# Fitting a minibinder to a Pseudomonas DUF7832 domain-containing protein

The binder covers a largely helical surface on its target, a DUF7832 domain-containing protein from Pseudomonas. This surface offers arginines and other polar residues alongside alanines, leucines and aromatic rings, and extends to the C-terminal tail.

Target sequence: MTYDDASLRALATLPHTALFVAWAVQRSLTSRNFQADFDYEINSLVERTLTPGLFFRQCCDSRLNAEDLNRQGNAFVAHYQAIENGQFAADCQDLLATKGDRPSSVADTWDNFDRLKPRLDERFAQWQKDLYLATSTTI

Starting binder, 69 residues: SPSKEDIKEIAAELKADPNALKDDPEKQQKLIAFFLDDDYDDDDDEEFYALQKPITQYLSSLLAAPAAQ

The site spans target S31 to N33, parts of A66 to H79, and much of W127 to I139. Each mutant is made from, and compared with, the best design so far, called the template. Every structure, and every gain, loss or unchanged outcome, is computed rather than measured.

## T56I

Is T56I tolerated without loss of predicted affinity?

Result: Yes, and predicted affinity even improves. The starting binder cannot be placed reliably on the target, whereas the mutant rests I56, in helix 3, against target N74 and A75. Replacing a hydroxyl with hydrocarbon probably suits the alanine's nonpolar surface. This mutant becomes the template.

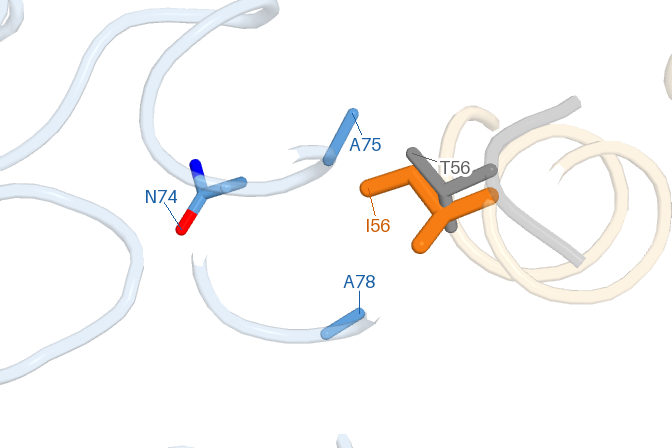
T56I beside target N74, A75 and A78, with the old side chain gray, the new one orange and target residues blue. These views use one predicted model apiece and draw its polar contacts as dashes; the discussion ignores those that don't recur across predictions.

## Q29Y/D37M

Is Q29Y/D37M predicted to bind better than the template, worse, or the same?

Result: About the same. In helix 2, Q29 only grazes target T135, while tyrosine lies against T135 and I139. Loop residue 37 keeps its backbone hydrogen bond to target R71 and adds one to Q72. However, binder Y40 and D41 lose contacts with target R71 and R32, respectively, perhaps cancelling the gains. The template stays.

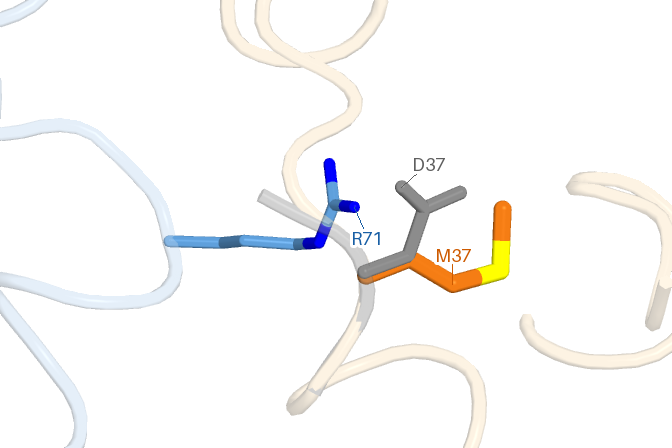
D37M beside target R71.

## Y49K/P66H

Does predicted binding get worse or better with Y49K/P66H?

Result: Better, most likely. In helix 3, Y49 lies against target A66 and E67 and hydrogen-bonds to their backbones and that of L69; lysine merely brushes target M1. Farther along, histidine meets target L133 and A134, where proline has no lasting contact. Binder Q52 also gains contact with target R71, while binder Y40 and D43 lose contacts. The histidine's packing may outweigh the losses, but neither mutation is tested alone. Both enter the template.

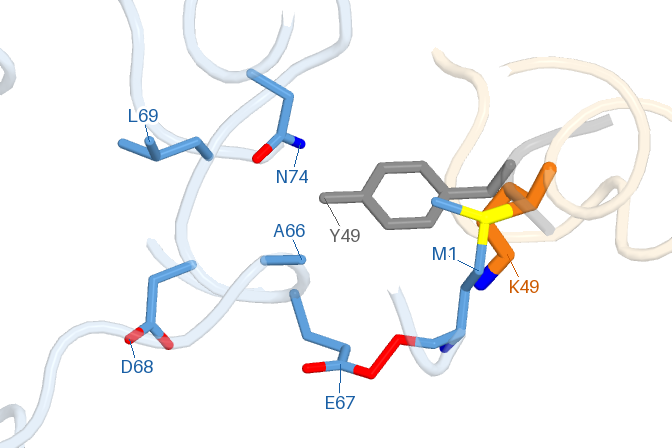
Y49K with target M1, A66, E67 and L69.

## D43E

Does D43E make the binder less effective in the predictions?

Result: No, about equally effective. Loop residue D43 hydrogen-bonds to the backbone of target R32 and N33. The longer glutamate keeps only the R32 bond and shifts its packing from N33 to S31. Binder D44 gains a salt bridge to target R32, but binder D41 and F48 lose contacts, suggesting an even trade. The template is unchanged.

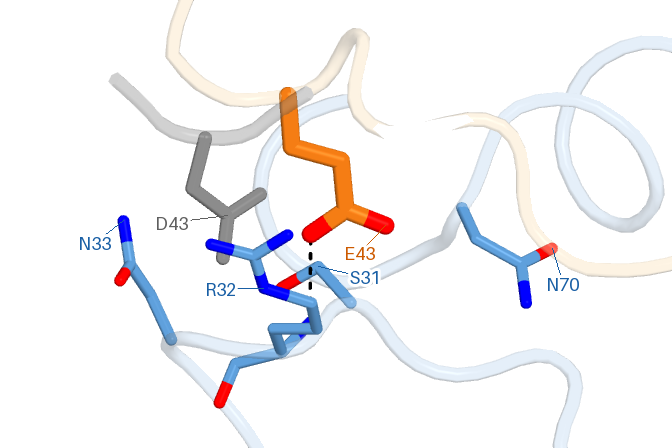
D43E among target S31, R32, N33 and N70.

## Q29R/F48Q

Can the template accept Q29R/F48Q without losing predicted affinity?

Result: Yes, and predicted affinity rises. Q29 touches target T135, while the longer arginine also reaches I139. In helix 3, F48Q gives up packing against target R71. The added reach toward the tail may help, although the two effects cannot be separated. Both mutations are carried forward.

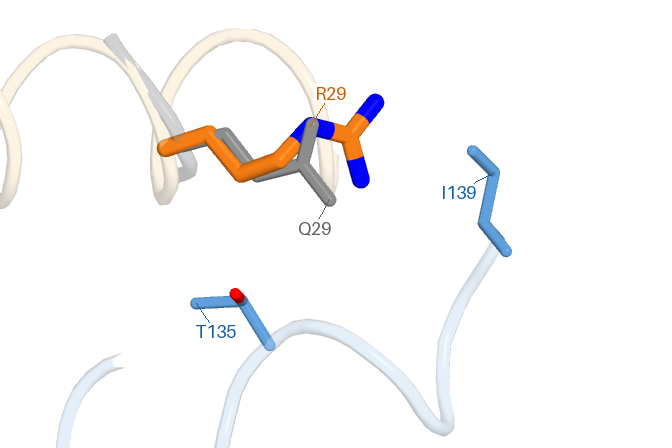
Q29R beside target T135 and I139.

## Y40F

Is Y40F expected to bind better, worse, or the same?

Result: Worse. Loop residue Y40 only skims target R32 and R71, whereas phenylalanine settles against R71 and makes a backbone hydrogen bond to it. Elsewhere, binder R29 loses target T135 and binder L63 loses target H79. The local gain may come at the helices' expense, and the template keeps tyrosine.

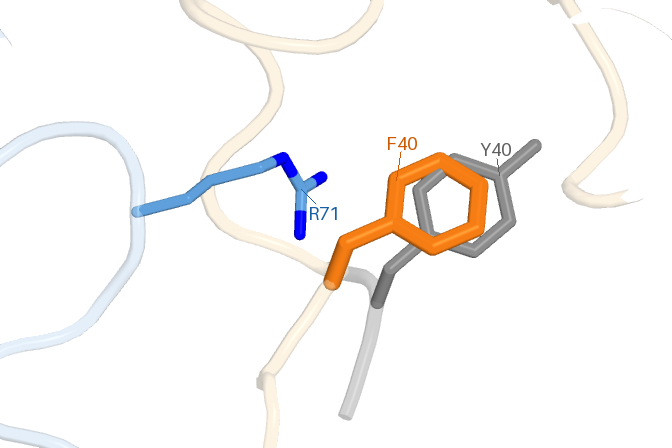
Y40F next to target R71.

## Q52F/H66L

Does modelled binding get worse or better with Q52F/H66L?

Result: Much worse, most likely. Q52, in helix 3, lies against target R71 and hydrogen-bonds to N74; phenylalanine keeps the packing but cannot form that bond. Leucine at 66 retains target A134 but loses L133. Binder I32 and L36 also part from target Y132. The missing polar bond is one plausible cause among several. Neither mutation is kept.

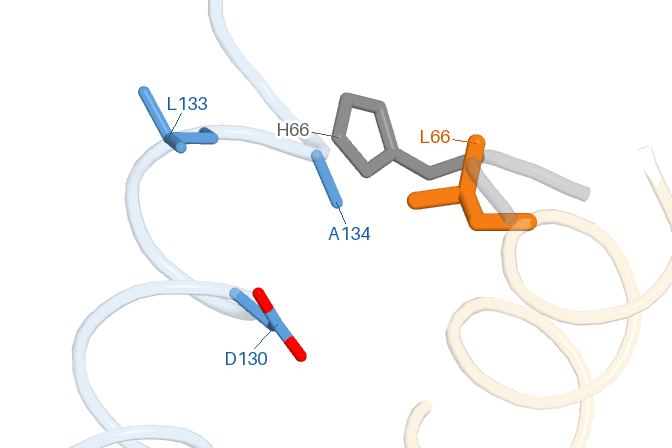
H66L with target D130, L133 and A134.

## R29Q/H66R

Is R29Q/H66R predicted to render the binder less effective?

Result: Yes, less effective. Restoring glutamine at 29 loses target I139 and leaves only a faint touch on T135. Arginine at 66 preserves histidine's contacts with target L133 and A134. Binder I32 and L36 lose target Y132 and W127, respectively, so a looser helix 2 may be responsible, despite gains elsewhere. The template stands.

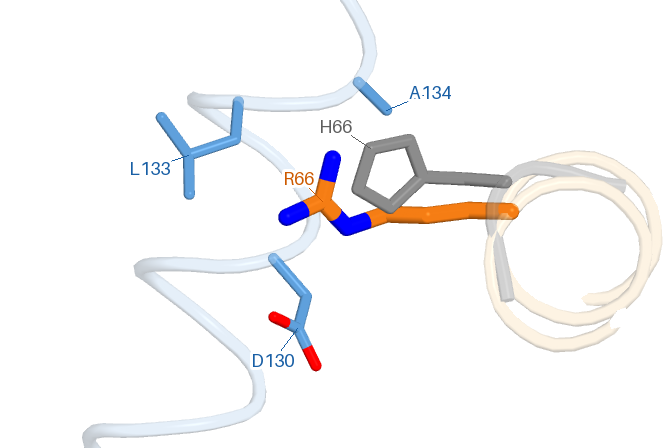
H66R with target D130, L133 and A134.

## D38P

Is D38P tolerated with predicted affinity intact?

Result: No, predicted affinity falls. Neither residue at this loop position makes lasting contact with the target. Binder Y40 gains a backbone hydrogen bond to target R71, while binder R29 loses target T135. Proline restricts the backbone and removes a charge, so the harm may be indirect. D38 stays.

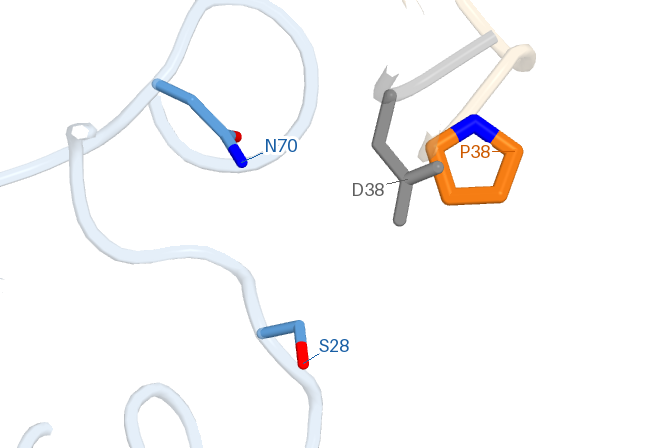
D38P with target S28 and N70.

## D38P/Q52S

Is predicted binding better, worse, or the same with D38P/Q52S?

Result: Worse. Proline again stays off the target, and serine appears too short to reach glutamine's partners, target R71 and N74. Binder R29, I32 and L36 also lose contacts, while F35 and Y40 gain backbone hydrogen bonds. Since D38P is unfavorable alone, serine's share is uncertain. Both are discarded.

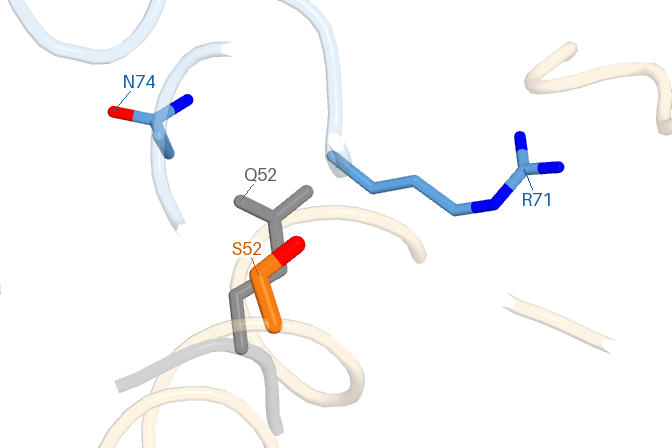
Q52S beside target R71 and N74.

## D43E with R29 and Q48 present

Does predicted binding worsen or improve with D43E on the current template?

Result: It most likely worsens. Glutamate retains the hydrogen bonds to the backbone of target R32 and N33, and its packing shifts from N33 to S31. These contacts do not explain the decline, but a mutation that is neutral on one template need not be neutral on another. D43 remains.

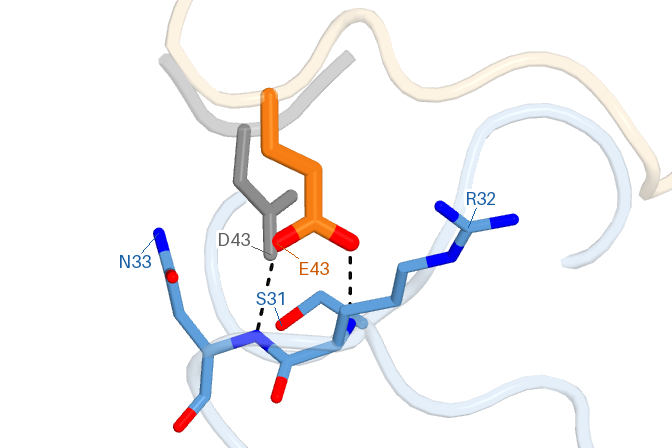
D43E beside target S31, R32 and N33.

## D42Q/H66R

Does D42Q/H66R leave the modelled binder less effective?

Result: Yes, far less effective. Loop residue D42 forms a salt bridge with target R71, which neutral glutamine hardly reaches. Arginine at 66 keeps target A134 but loses L133, and binder D43 and I32 release target R32 and Y132, respectively. Losing the charge pair probably matters, though H66R may contribute. The template is retained.

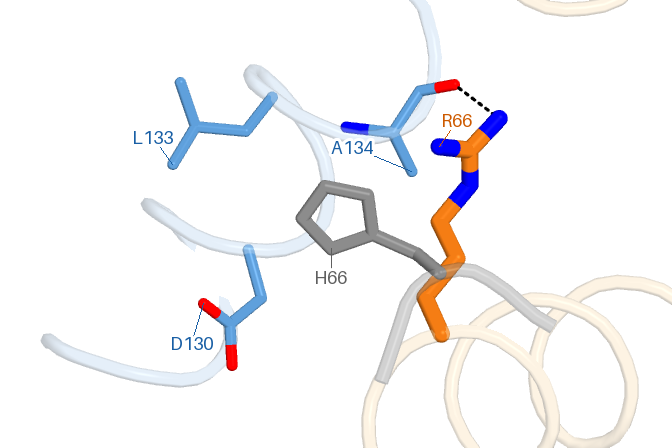
H66R near target D130, L133 and A134.

## D37G/Q52E

Is D37G/Q52E tolerated without a drop in computed affinity?

Result: No, computed affinity drops sharply. In the template, D37 brushes target R71 and Q72, while Q52 contacts target R71 and N74. The mutant has no reliable placement, so its contacts cannot be compared. Glycine may loosen the loop, and glutamate lacks glutamine's side-chain hydrogen-bond donor. Neither is adopted.

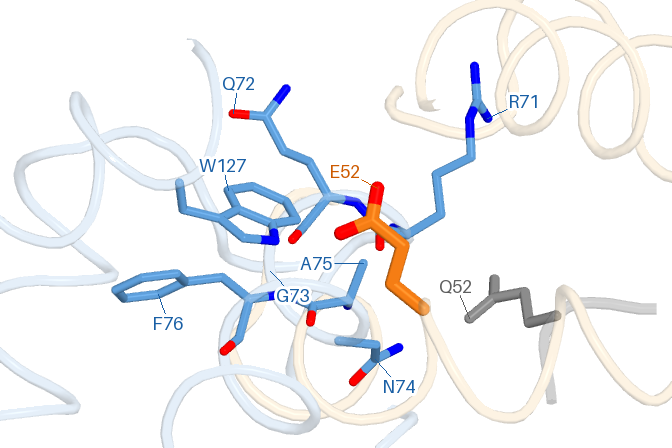
Q52E laid onto the template's pose, with target R71, Q72, N74 and W127.

## F34L

Is F34L better, worse, or the same for predicted binding?

Result: About the same. F34, in helix 2, rests against target R71 and makes a backbone hydrogen bond to it. Leucine keeps only the bond, which needs no aromatic ring. Binder F35 gains a backbone bond to that arginine, perhaps offsetting this loss and others at binder R29 and D43. The template keeps F34.

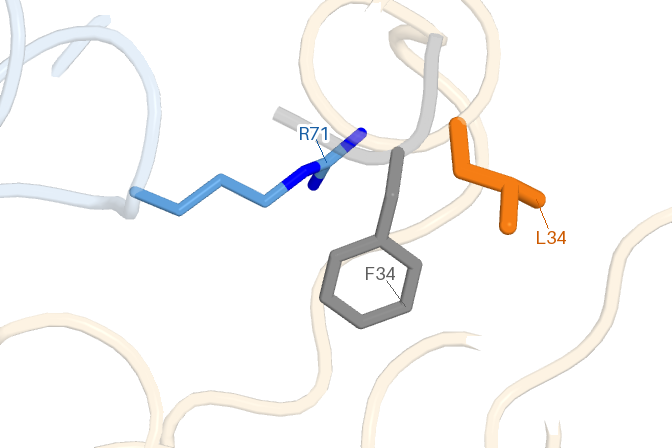
F34L next to target R71.

## R29E/L62A

Is binding expected to get worse or better with R29E/L62A?

Result: Far worse, most likely. In the template, R29 lies against target T135 and I139, and helix 3 residue L62 covers target A134. The mutant finds no dependable binding position. Reversing the charge at 29 and shortening residue 62 may both undermine the fit to the target's C-terminal region. Neither is carried forward.

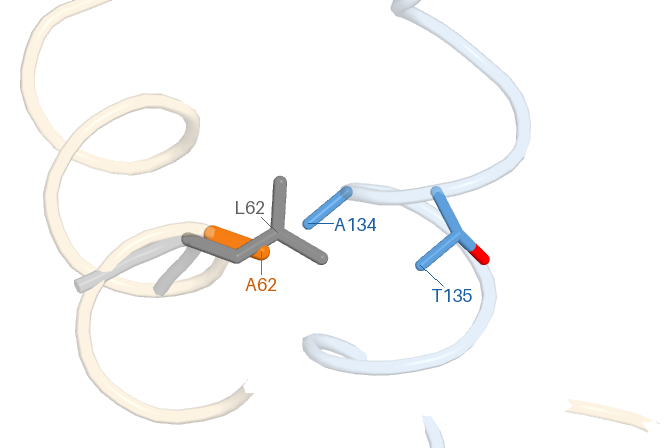
L62A beside target A134 and T135.

## A33M/I55L

Does A33M/I55L make the binder less effective in the predictions?

Result: No, far more effective. A33, in helix 2, has no lasting target contact, and methionine only grazes target T135. Position 55, in helix 3, has none before or after. The binder shifts, however: its I32 moves from target Y132 to A134, its F35 and Y40 gain hydrogen bonds to target Q72, and its L36 loses target Q72 and W127. The mutations may act by adjusting how the helices pack, though neither is isolated. Both join the template.

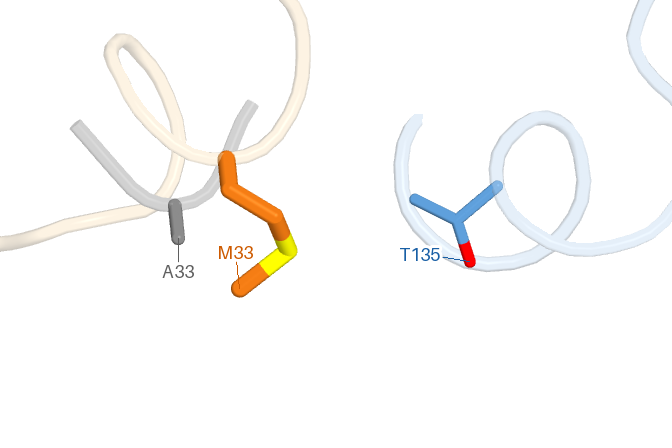
A33M beside target T135.

## D38P with M33 and L55 present

Does this template tolerate D38P without loss of predicted affinity?

Result: No, predicted affinity is reduced. D38 has no lasting target contact, and proline just brushes target R71. The binder shifts again: its L36, D37 and D42 gain contacts, but its P25, I32 and Y40 lose target T138, A134 and N70, respectively. As before, proline may distort the loop. It is not kept.

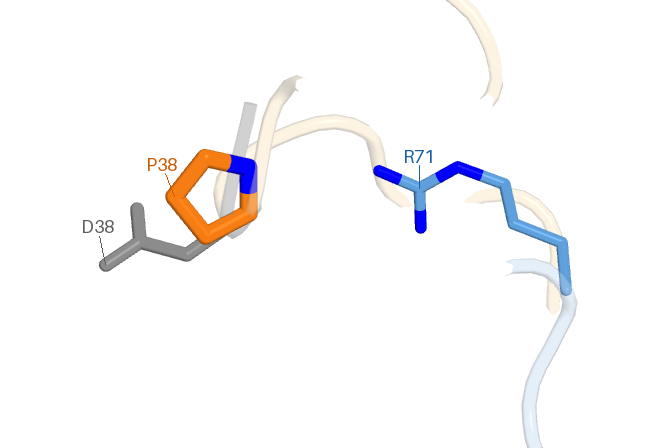
D38P next to target R71.

## The resulting design

The best design is T56I/Y49K/P66H/Q29R/F48Q/A33M/I55L. It has a confidently modelled interface and is predicted to bind far better than the start.

Final sequence: SPSKEDIKEIAAELKADPNALKDDPEKQRKLIMFFLDDDYDDDDDEEQKALQKPLIQYLSSLLAAHAAQ

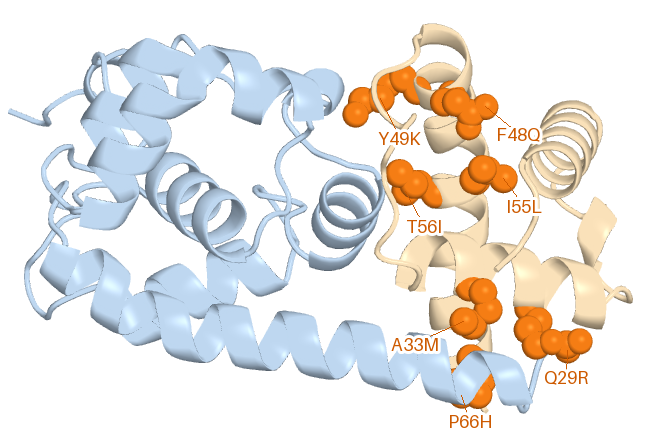
The final complex, with the target pale blue, the binder pale orange and side chains that differ from the start as orange spheres.

## What this target wants from a binder

The predictions favor nonpolar side chains against the target's helices. Binder I32, L36, L59 and L63 gather around target L131, while binder F35 and I56 cover target A75. Toward the tail, they favor arginine at binder 29, against target T135, and histidine at 66, hydrogen-bonded to target T137, although both are tested only in pairs.

Around target R32 and R71, the predictions favor an acidic loop. In the final model, binder D41 and D43 form the respective salt bridges. Nearby, hydrogen-bonding side chains fit: binder Y40 bonds to target Q72, binder Q52 to target N74, and binder K49 to the backbone of target A66 and L69. The M33 and L55 pair is also favored, despite little direct contact.

The predictions argue against proline at binder 38, phenylalanine at 40 and glutamate at 43. With less certainty about the individual causes, they also disfavor replacing Q52, R29 or H66, neutralizing D42, shortening L62 or placing glycine at 37.